# Side-chain swaps in a minibinder against glutaredoxin-2

A tyrosine beside a proline, on a helix of mitochondrial glutaredoxin-2, was the landmark of this binding site. A helical minibinder of 71 residues lay across it, and each mutant was compared with the baseline, the best design up to that point. All structures were computed, and every effect on binding was judged from a predicted interface, not measured.

Target sequence: MGGNQSMEKARKDVIMNSQAAQFVQDKVKDNCVTVFSKSSCPYCKIAKRCLDDVGAKYESVELSDREDMSDIQDVLQAMTGERTVPQVFINGSCIGGGATTKMLHQEGRLRNLVQECGGIRQDGE

Starting binder: NIFDRLGEFKTKEELQDYLDEMIDRAQDRLLNSPEMRRRSAERVERYMSRMFDEAIARYERLMRAKGLLPQ

A model of the two together, with the target as the first chain:
Amino acid sequence: MGGNQSMEKARKDVIMNSQAAQFVQDKVKDNCVTVFSKSSCPYCKIAKRCLDDVGAKYESVELSDREDMSDIQDVLQAMTGERTVPQVFINGSCIGGGATTKMLHQEGRLRNLVQECGGIRQDGE
Amino acid sequence: NIFDRLGEFKTKEELQDYLDEMIDRAQDRLLNSPEMRRRSAERVERYMSRMFDEAIARYERLMRAKGLLPQ
Repeated sequence: MGGNQSMEKARKDVIMNSQAAQFVQDKVKDNCVTVFSKSSCPYCKIAKRCLDDVGAKYESVELSDREDMSDIQDVLQAMTGERTVPQVFINGSCIGGGATTKMLHQEGRLRNLVQECGGIRQDGE
Repeated sequence: NIFDRLGEFKTKEELQDYLDEMIDRAQDRLLNSPEMRRRSAERVERYMSRMFDEAIARYERLMRAKGLLPQ
């Protein structure tokens, strides 16, 4: 019987047709770099520090005080397989959390990824 | 064990700062080990994030039990 798989697919379809899903997809589409984050989140601080180090312009979506926080995290789980923050998106693709962002930064790859979608701050920004 | 030491912190912010520093040092050690793989680093991040959340939650319960935090 395939009922459980059909119900799980139906749940994902409902989640991805929600207002929260539209919001997440718009943020990811409209920005070279988007960080989904919470207050007092150590790995969120790590990710943002790495992005600051390379001069990235990033949109920070702070979930802590939002009424739709759980809905947004459900969307993130449906999109990426992870419900936790941080989740860092560059050029429409999730690169991972804080540890992965730092690893890419130390390898010299983070700046290049951000540069490819024009997300590096210009002089005076 | 950090959970045995929660009473040493006078404020939630002091505990948060301590945990932030401990997590930073843990990440630096992972990245200074060239054999570390992405999956291992992501697994440690999940563990440390859960530990952080649990430590804060236990601290708040402890301080409420002492009458040092509201309800």

## 1. Arginine in place of Met36

With arginine in place of the binder's Met36, predicted binding was lower. This loop methionine had made no lasting contact with the target, yet the mutant could not be placed reliably. The contacts did not explain why.

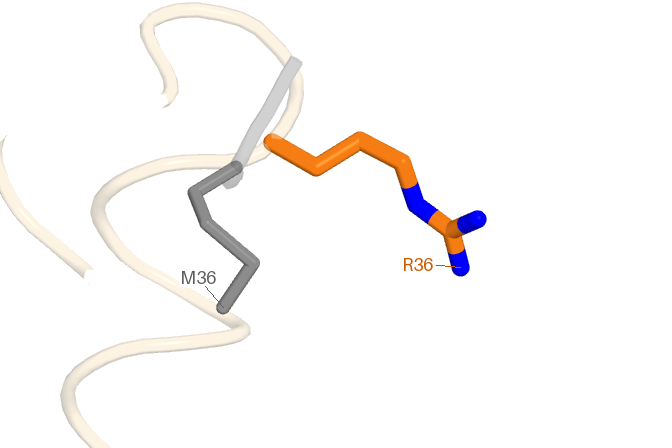
Arginine in place of Met36, overlaid on the earlier pose with no target residue near enough to draw; close-ups show old side chains in gray, new ones in orange and target residues in blue. Throughout, dashed lines are the polar contacts of just the one model drawn; the text goes by what most predictions agree on, which may be fewer bonds.

## 2. Leucine in place of Ile23

The mutant with leucine in place of Ile23 was predicted to bind worse. Isoleucine, on the binder's second helix, had rested against the target's Pro42 and Tyr43, whereas leucine left the pose uncertain. These side chains differ only in branching, so shape probably mattered here.

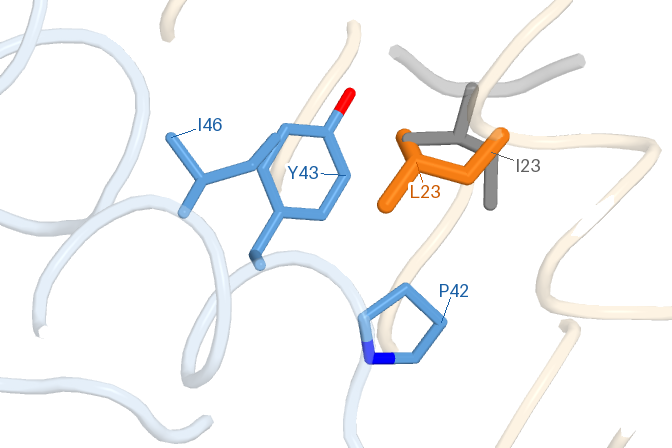
Leucine in place of Ile23, with target Pro42, Tyr43 and Ile46.

## 3. Methionine in place of Phe52

The prediction put methionine in place of Phe52 below the baseline. The ring, on the binder's third helix, had covered the target's Ser40 and Pro42. With a flexible chain there, no dependable binding arrangement emerged.

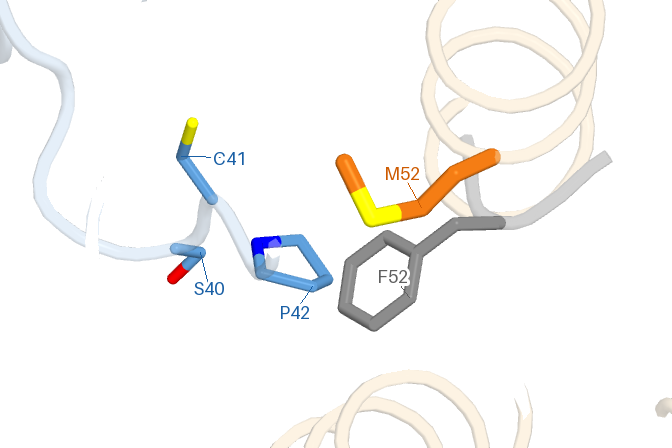
Methionine in place of Phe52, with target Ser40, Cys41 and Pro42.

## 4. Glutamine in place of Leu31, methionine in place of Phe52

With these swaps together, predicted binding stayed about the same, and the baseline was kept. Gln31 gave up leucine's packing against the target's Lys102, Met103 and Gln106, while Met52 reached only Pro42. The binder's Asp20, Asp24 and Asp28 lost their salt bridges, but its Arg46 gained packing against target Glu82 and hydrogen bonds to Thr84. That trade may explain why Met52 was tolerated this time.

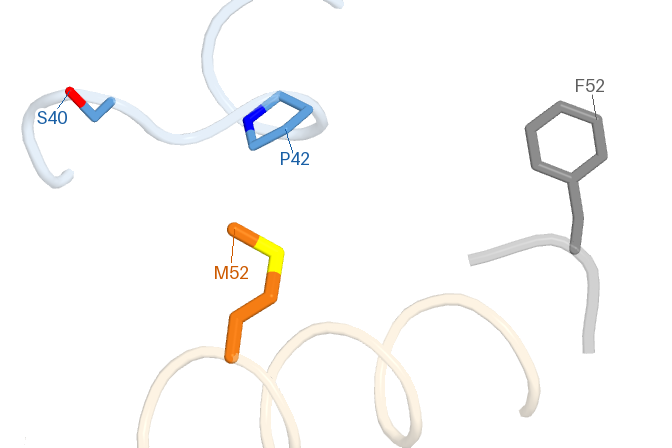
Methionine in place of Phe52, with target Ser40 and Pro42 and the old binder overlaid on the new pose.

## 5. Serine in place of Arg37

For serine in place of Arg37, predicted binding was far higher, and this mutant became the baseline. The loop arginine had had no steady partner, and serine only grazed the target's Met103. Direct contacts did not explain so large a gain; a small polar residue may have suited the loop's shape.

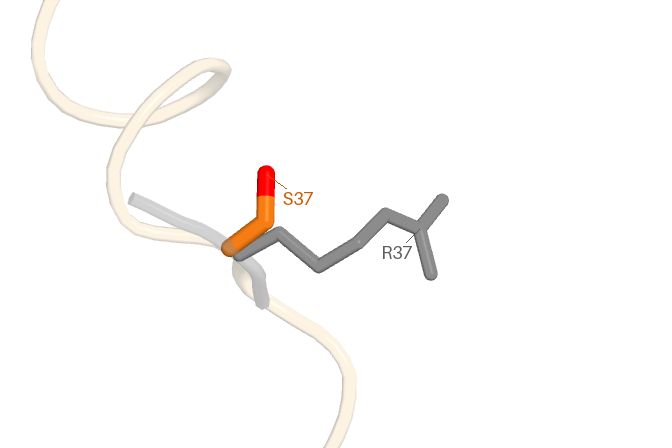
Serine in place of Arg37, with no target residue near enough to draw.

## 6. Methionine in place of Asp20, aspartate in place of Glu42

This double mutant was predicted to bind worse. Met20 exchanged a salt bridge to the target's Lys45 for packing against Pro42, Lys45 and Ile46. The binder's Glu42 had hydrogen-bonded to target Thr100, whereas the shorter aspartate sat near the like charge of Glu82. Elsewhere, binder Asp24 gained a salt bridge to Lys102, and binder Gln16 lost its hydrogen bond to Ser40. Either swap could have been responsible.

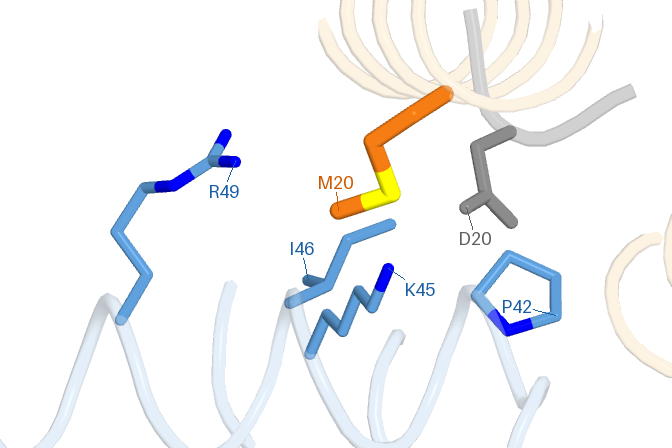
Methionine in place of Asp20, with target Pro42, Lys45, Ile46 and Arg49.

## 7. Asparagine in place of Glu45

Modelling placed this mutant far below the baseline. From the third helix, Glu45 had lain against the target's Tyr43, Gly97 and Ala99 and hydrogen-bonded to the backbone of Gly98 and Ala99. Asparagine yielded no trustworthy pose. Backbone amides at the start of a helix welcome a carboxylate, and a shorter, neutral side chain probably could not substitute.

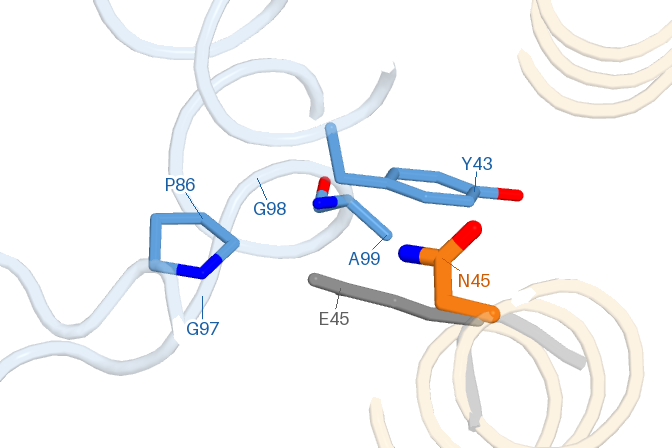
Asparagine in place of Glu45, overlaid on the earlier pose, with target Tyr43, Pro86 and Gly97 to Ala99.

## 8. Isoleucine in place of Ser37

With isoleucine in place of Ser37, binding was expected to deteriorate sharply. The light touch on target Met103 disappeared, and the binder's Glu45 no longer packed against Ala99. A bulky, branched residue may have distorted the loop and shifted the following helix.

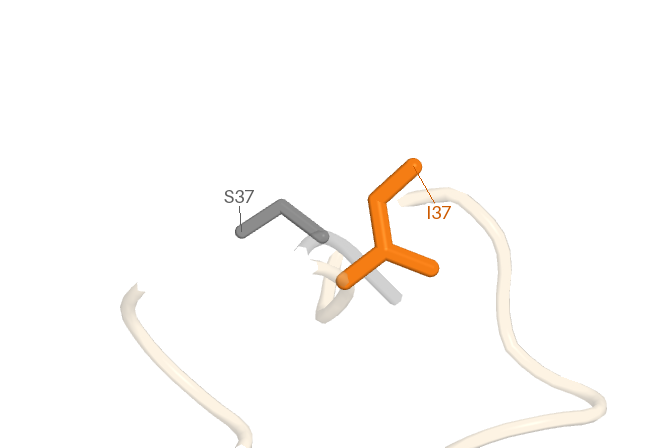
Isoleucine in place of Ser37, with no target residue near enough to draw.

## 9. Arginine in place of Asp20, asparagine in place of Asp24

For this pair of swaps, computed binding was far lower. The second-helix aspartates had paired with the target's Lys45 and Arg49, respectively, and the mutant found no convincing position. Reversing one charge and removing the other probably spoiled the match to this positive patch, though their effects were not separated.

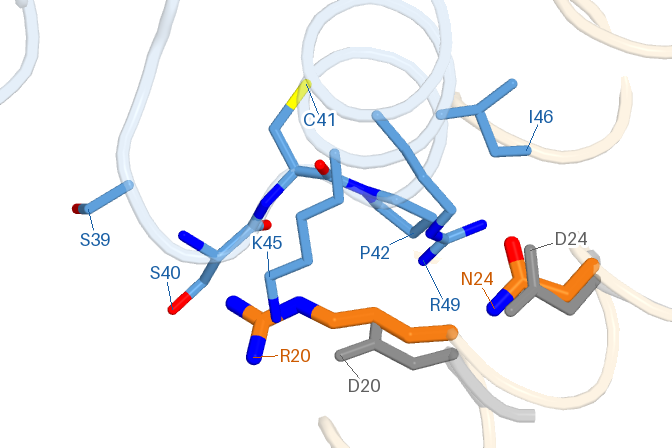
Arginine and asparagine in place of Asp20 and Asp24, overlaid on the earlier pose, with target Pro42, Lys45, Ile46 and Arg49.

## 10. Leucine in place of Gln16

The mutant with leucine in place of Gln16 was predicted to bind about as well, and was not carried forward. A hydrogen bond from the second helix to the target's Ser40 became a glancing contact, suggesting that the bond had contributed little.

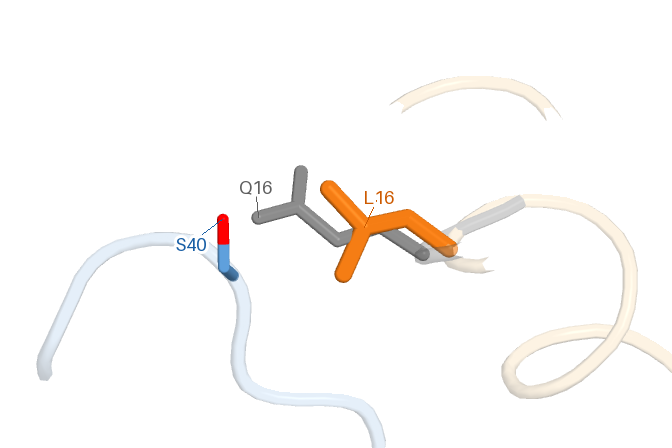
Leucine in place of Gln16, with target Ser40.

## 11. Lysine in place of Arg38, valine in place of Ala41

The prediction ranked these third-helix swaps above the baseline, and both were kept. Lysine preserved arginine's packing against the target's Thr100 and Met103 but lost a hydrogen bond to the Ile95 backbone. Valine settled against target Ala99 and Met103, which alanine had only brushed. Fuller hydrophobic contact was a plausible cause, but neither swap was tested alone.

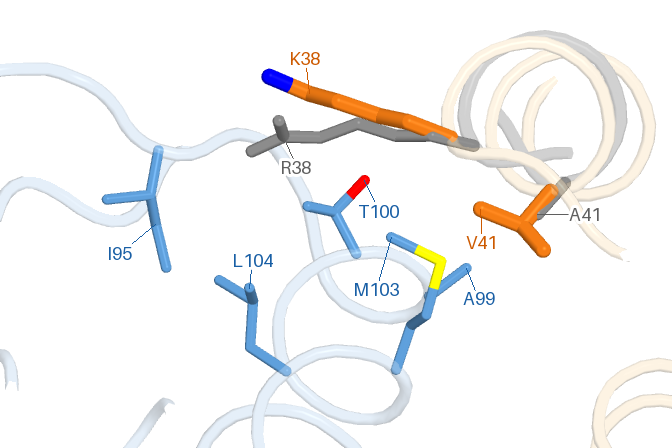
Lysine and valine in place of Arg38 and Ala41, with target Ile95, Ala99, Thr100, Met103 and Leu104.

## 12. Lysine in place of Glu45, methionine in place of Arg46

In this mutant, modelled binding deteriorated greatly. Lysine could not accept the backbone hydrogen bonds that Glu45 had received from target Gly98 and Ala99, and methionine could not replace Arg46's salt bridge to target Glu82. Both losses may have contributed to the lack of a reliable pose.

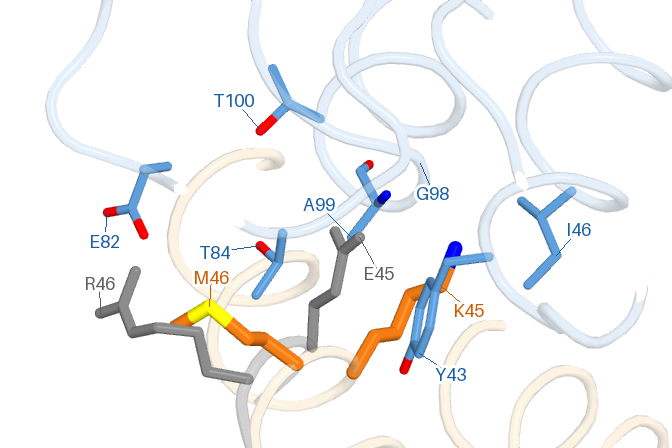
Lysine and methionine in place of Glu45 and Arg46, overlaid on the earlier pose, with target Tyr43, Glu82, Gly98 and Ala99.

## 13. Leucine in place of Gln27, arginine in place of Met36

For these swaps, predicted binding was higher, and both entered the baseline. On the second helix, Leu27 gave up glutamine's hydrogen bond to target Tyr43, kept its packing against Ile46 and Ala99, and added Lys102. Unlike methionine, Arg36 engaged the target, hydrogen-bonding to Gln106 and the Met103 backbone and forming a salt bridge with Glu107. The same arginine had fared worse in the starting design, so its effect seemed to depend on its surroundings.

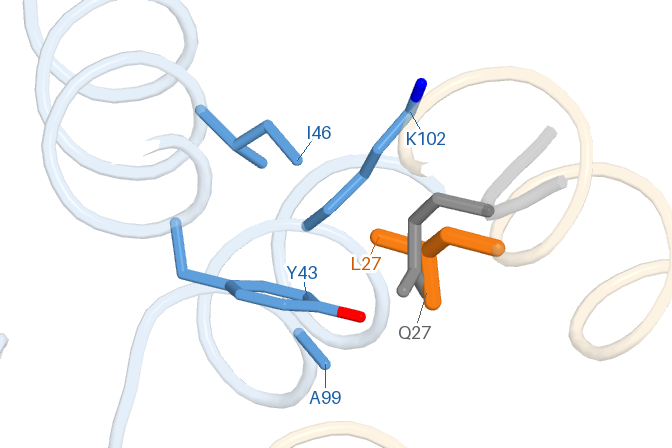
Leucine in place of Gln27, with target Tyr43, Ile46, Ala99 and Lys102.

## 14. Glycine in place of Asp24, arginine in place of Glu45

This mutant was predicted to bind far worse. Glycine removed the partner of target Arg49 and may have loosened the helix, while arginine put a long, positive side chain where glutamate had met the target's backbone. The complex could not be modelled with confidence.

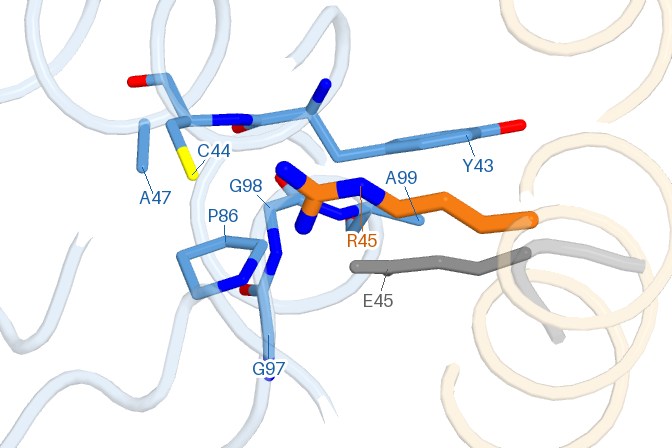
Arginine in place of Glu45, overlaid on the earlier pose, with target Tyr43, Pro86 and Gly97 to Ala99.

## 15. Alanine in place of Arg36

Computation placed alanine in place of Arg36 level with the baseline, so arginine stayed. Its contacts with target Met103, Gln106 and Glu107 vanished at no evident cost. This pointed to Leu27 as the likelier source of the gain in mutant 13.

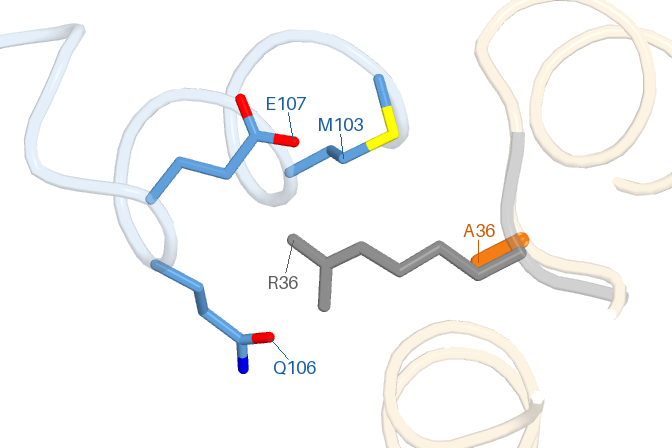
Alanine in place of Arg36, with target Met103, Gln106 and Glu107.

## 16. Methionine in place of Leu27, alanine in place of Ser37

With these swaps, binding was expected to weaken greatly. Met27 kept contact with target Ala99 but left Ile46 and Lys102 for Tyr43. Ala37 skimmed target Met103 as serine had, while the binder's Arg36 lost its hydrogen bond to Gln106. The altered packing, the missing serine hydroxyl, or both could have mattered.

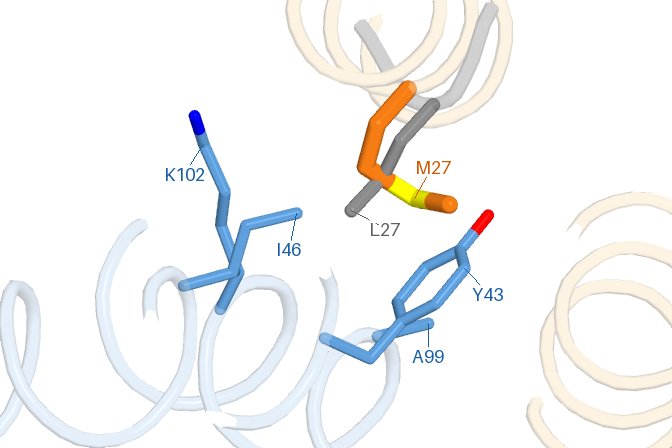
Methionine in place of Leu27, with target Tyr43, Ile46, Ala99 and Lys102.

## 17. Tryptophan in place of Ile23, tyrosine in place of Phe52

For this aromatic pair, predicted binding was far lower. Trp23 still met target Pro42 and Tyr43, and Tyr52 still met Ser40 and Pro42. The binder's Asp24 even gained a salt bridge to Lys102, and its Leu27 reached Tyr43. The contacts did not account for the drop, although crowding near Pro42 was possible.

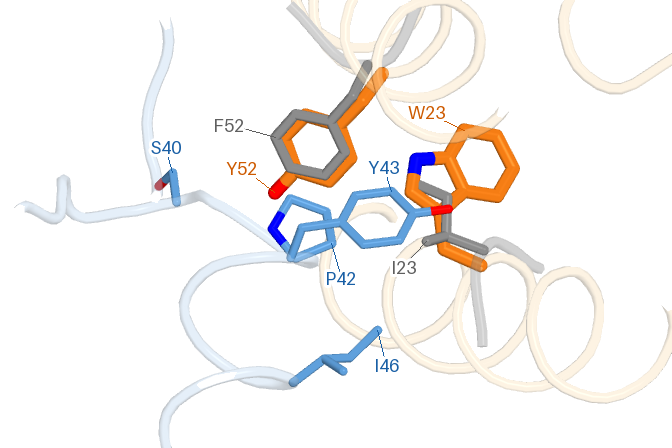
Tryptophan and tyrosine in place of Ile23 and Phe52, with target Ser40, Pro42, Tyr43 and Ile46.

## What the predictions favored

The best design overall was mutant 13, which carried Leu27, Arg36, Ser37, Lys38 and Val41. It was predicted to bind far better than the start, with a confidently modelled interface.

Final binder: NIFDRLGEFKTKEELQDYLDEMIDRALDRLLNSPERSKRSVERVERYMSRMFDEAIARYERLMRAKGLLPQ

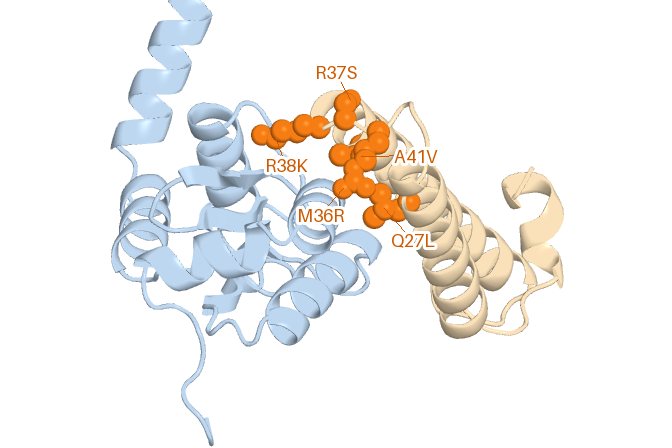
The final complex, with the target in pale blue, the binder in pale orange and side chains that differ from the start as orange spheres.

The predictions favored glutamate at binder position 45, beside the target's Tyr43 and bonded to the backbone of Gly98 and Ala99. Around it they favored hydrophobic residues of fitting size: Ile23, Met48 and Phe52 over the target's Pro42 and Tyr43 patch, Leu27 against Ile46, Ala99 and Lys102, and Leu31 and Val41 against Met103.

Complementary charges bordered this core. Binder Asp20, Asp24, Asp28 and Arg46 faced target Lys45, Arg49, Lys102 and Glu82, respectively, while binder Lys38 and Glu42 met Thr100. In the binder's loop, serine was strongly preferred to arginine or isoleucine at position 37, whereas position 36 accepted arginine or alanine.

The predictions argued against replacing Glu45, stripping the acids that faced Lys45 and Arg49, reshaping Ile23, enlarging positions 23 and 52 together, or adding bulk at position 37.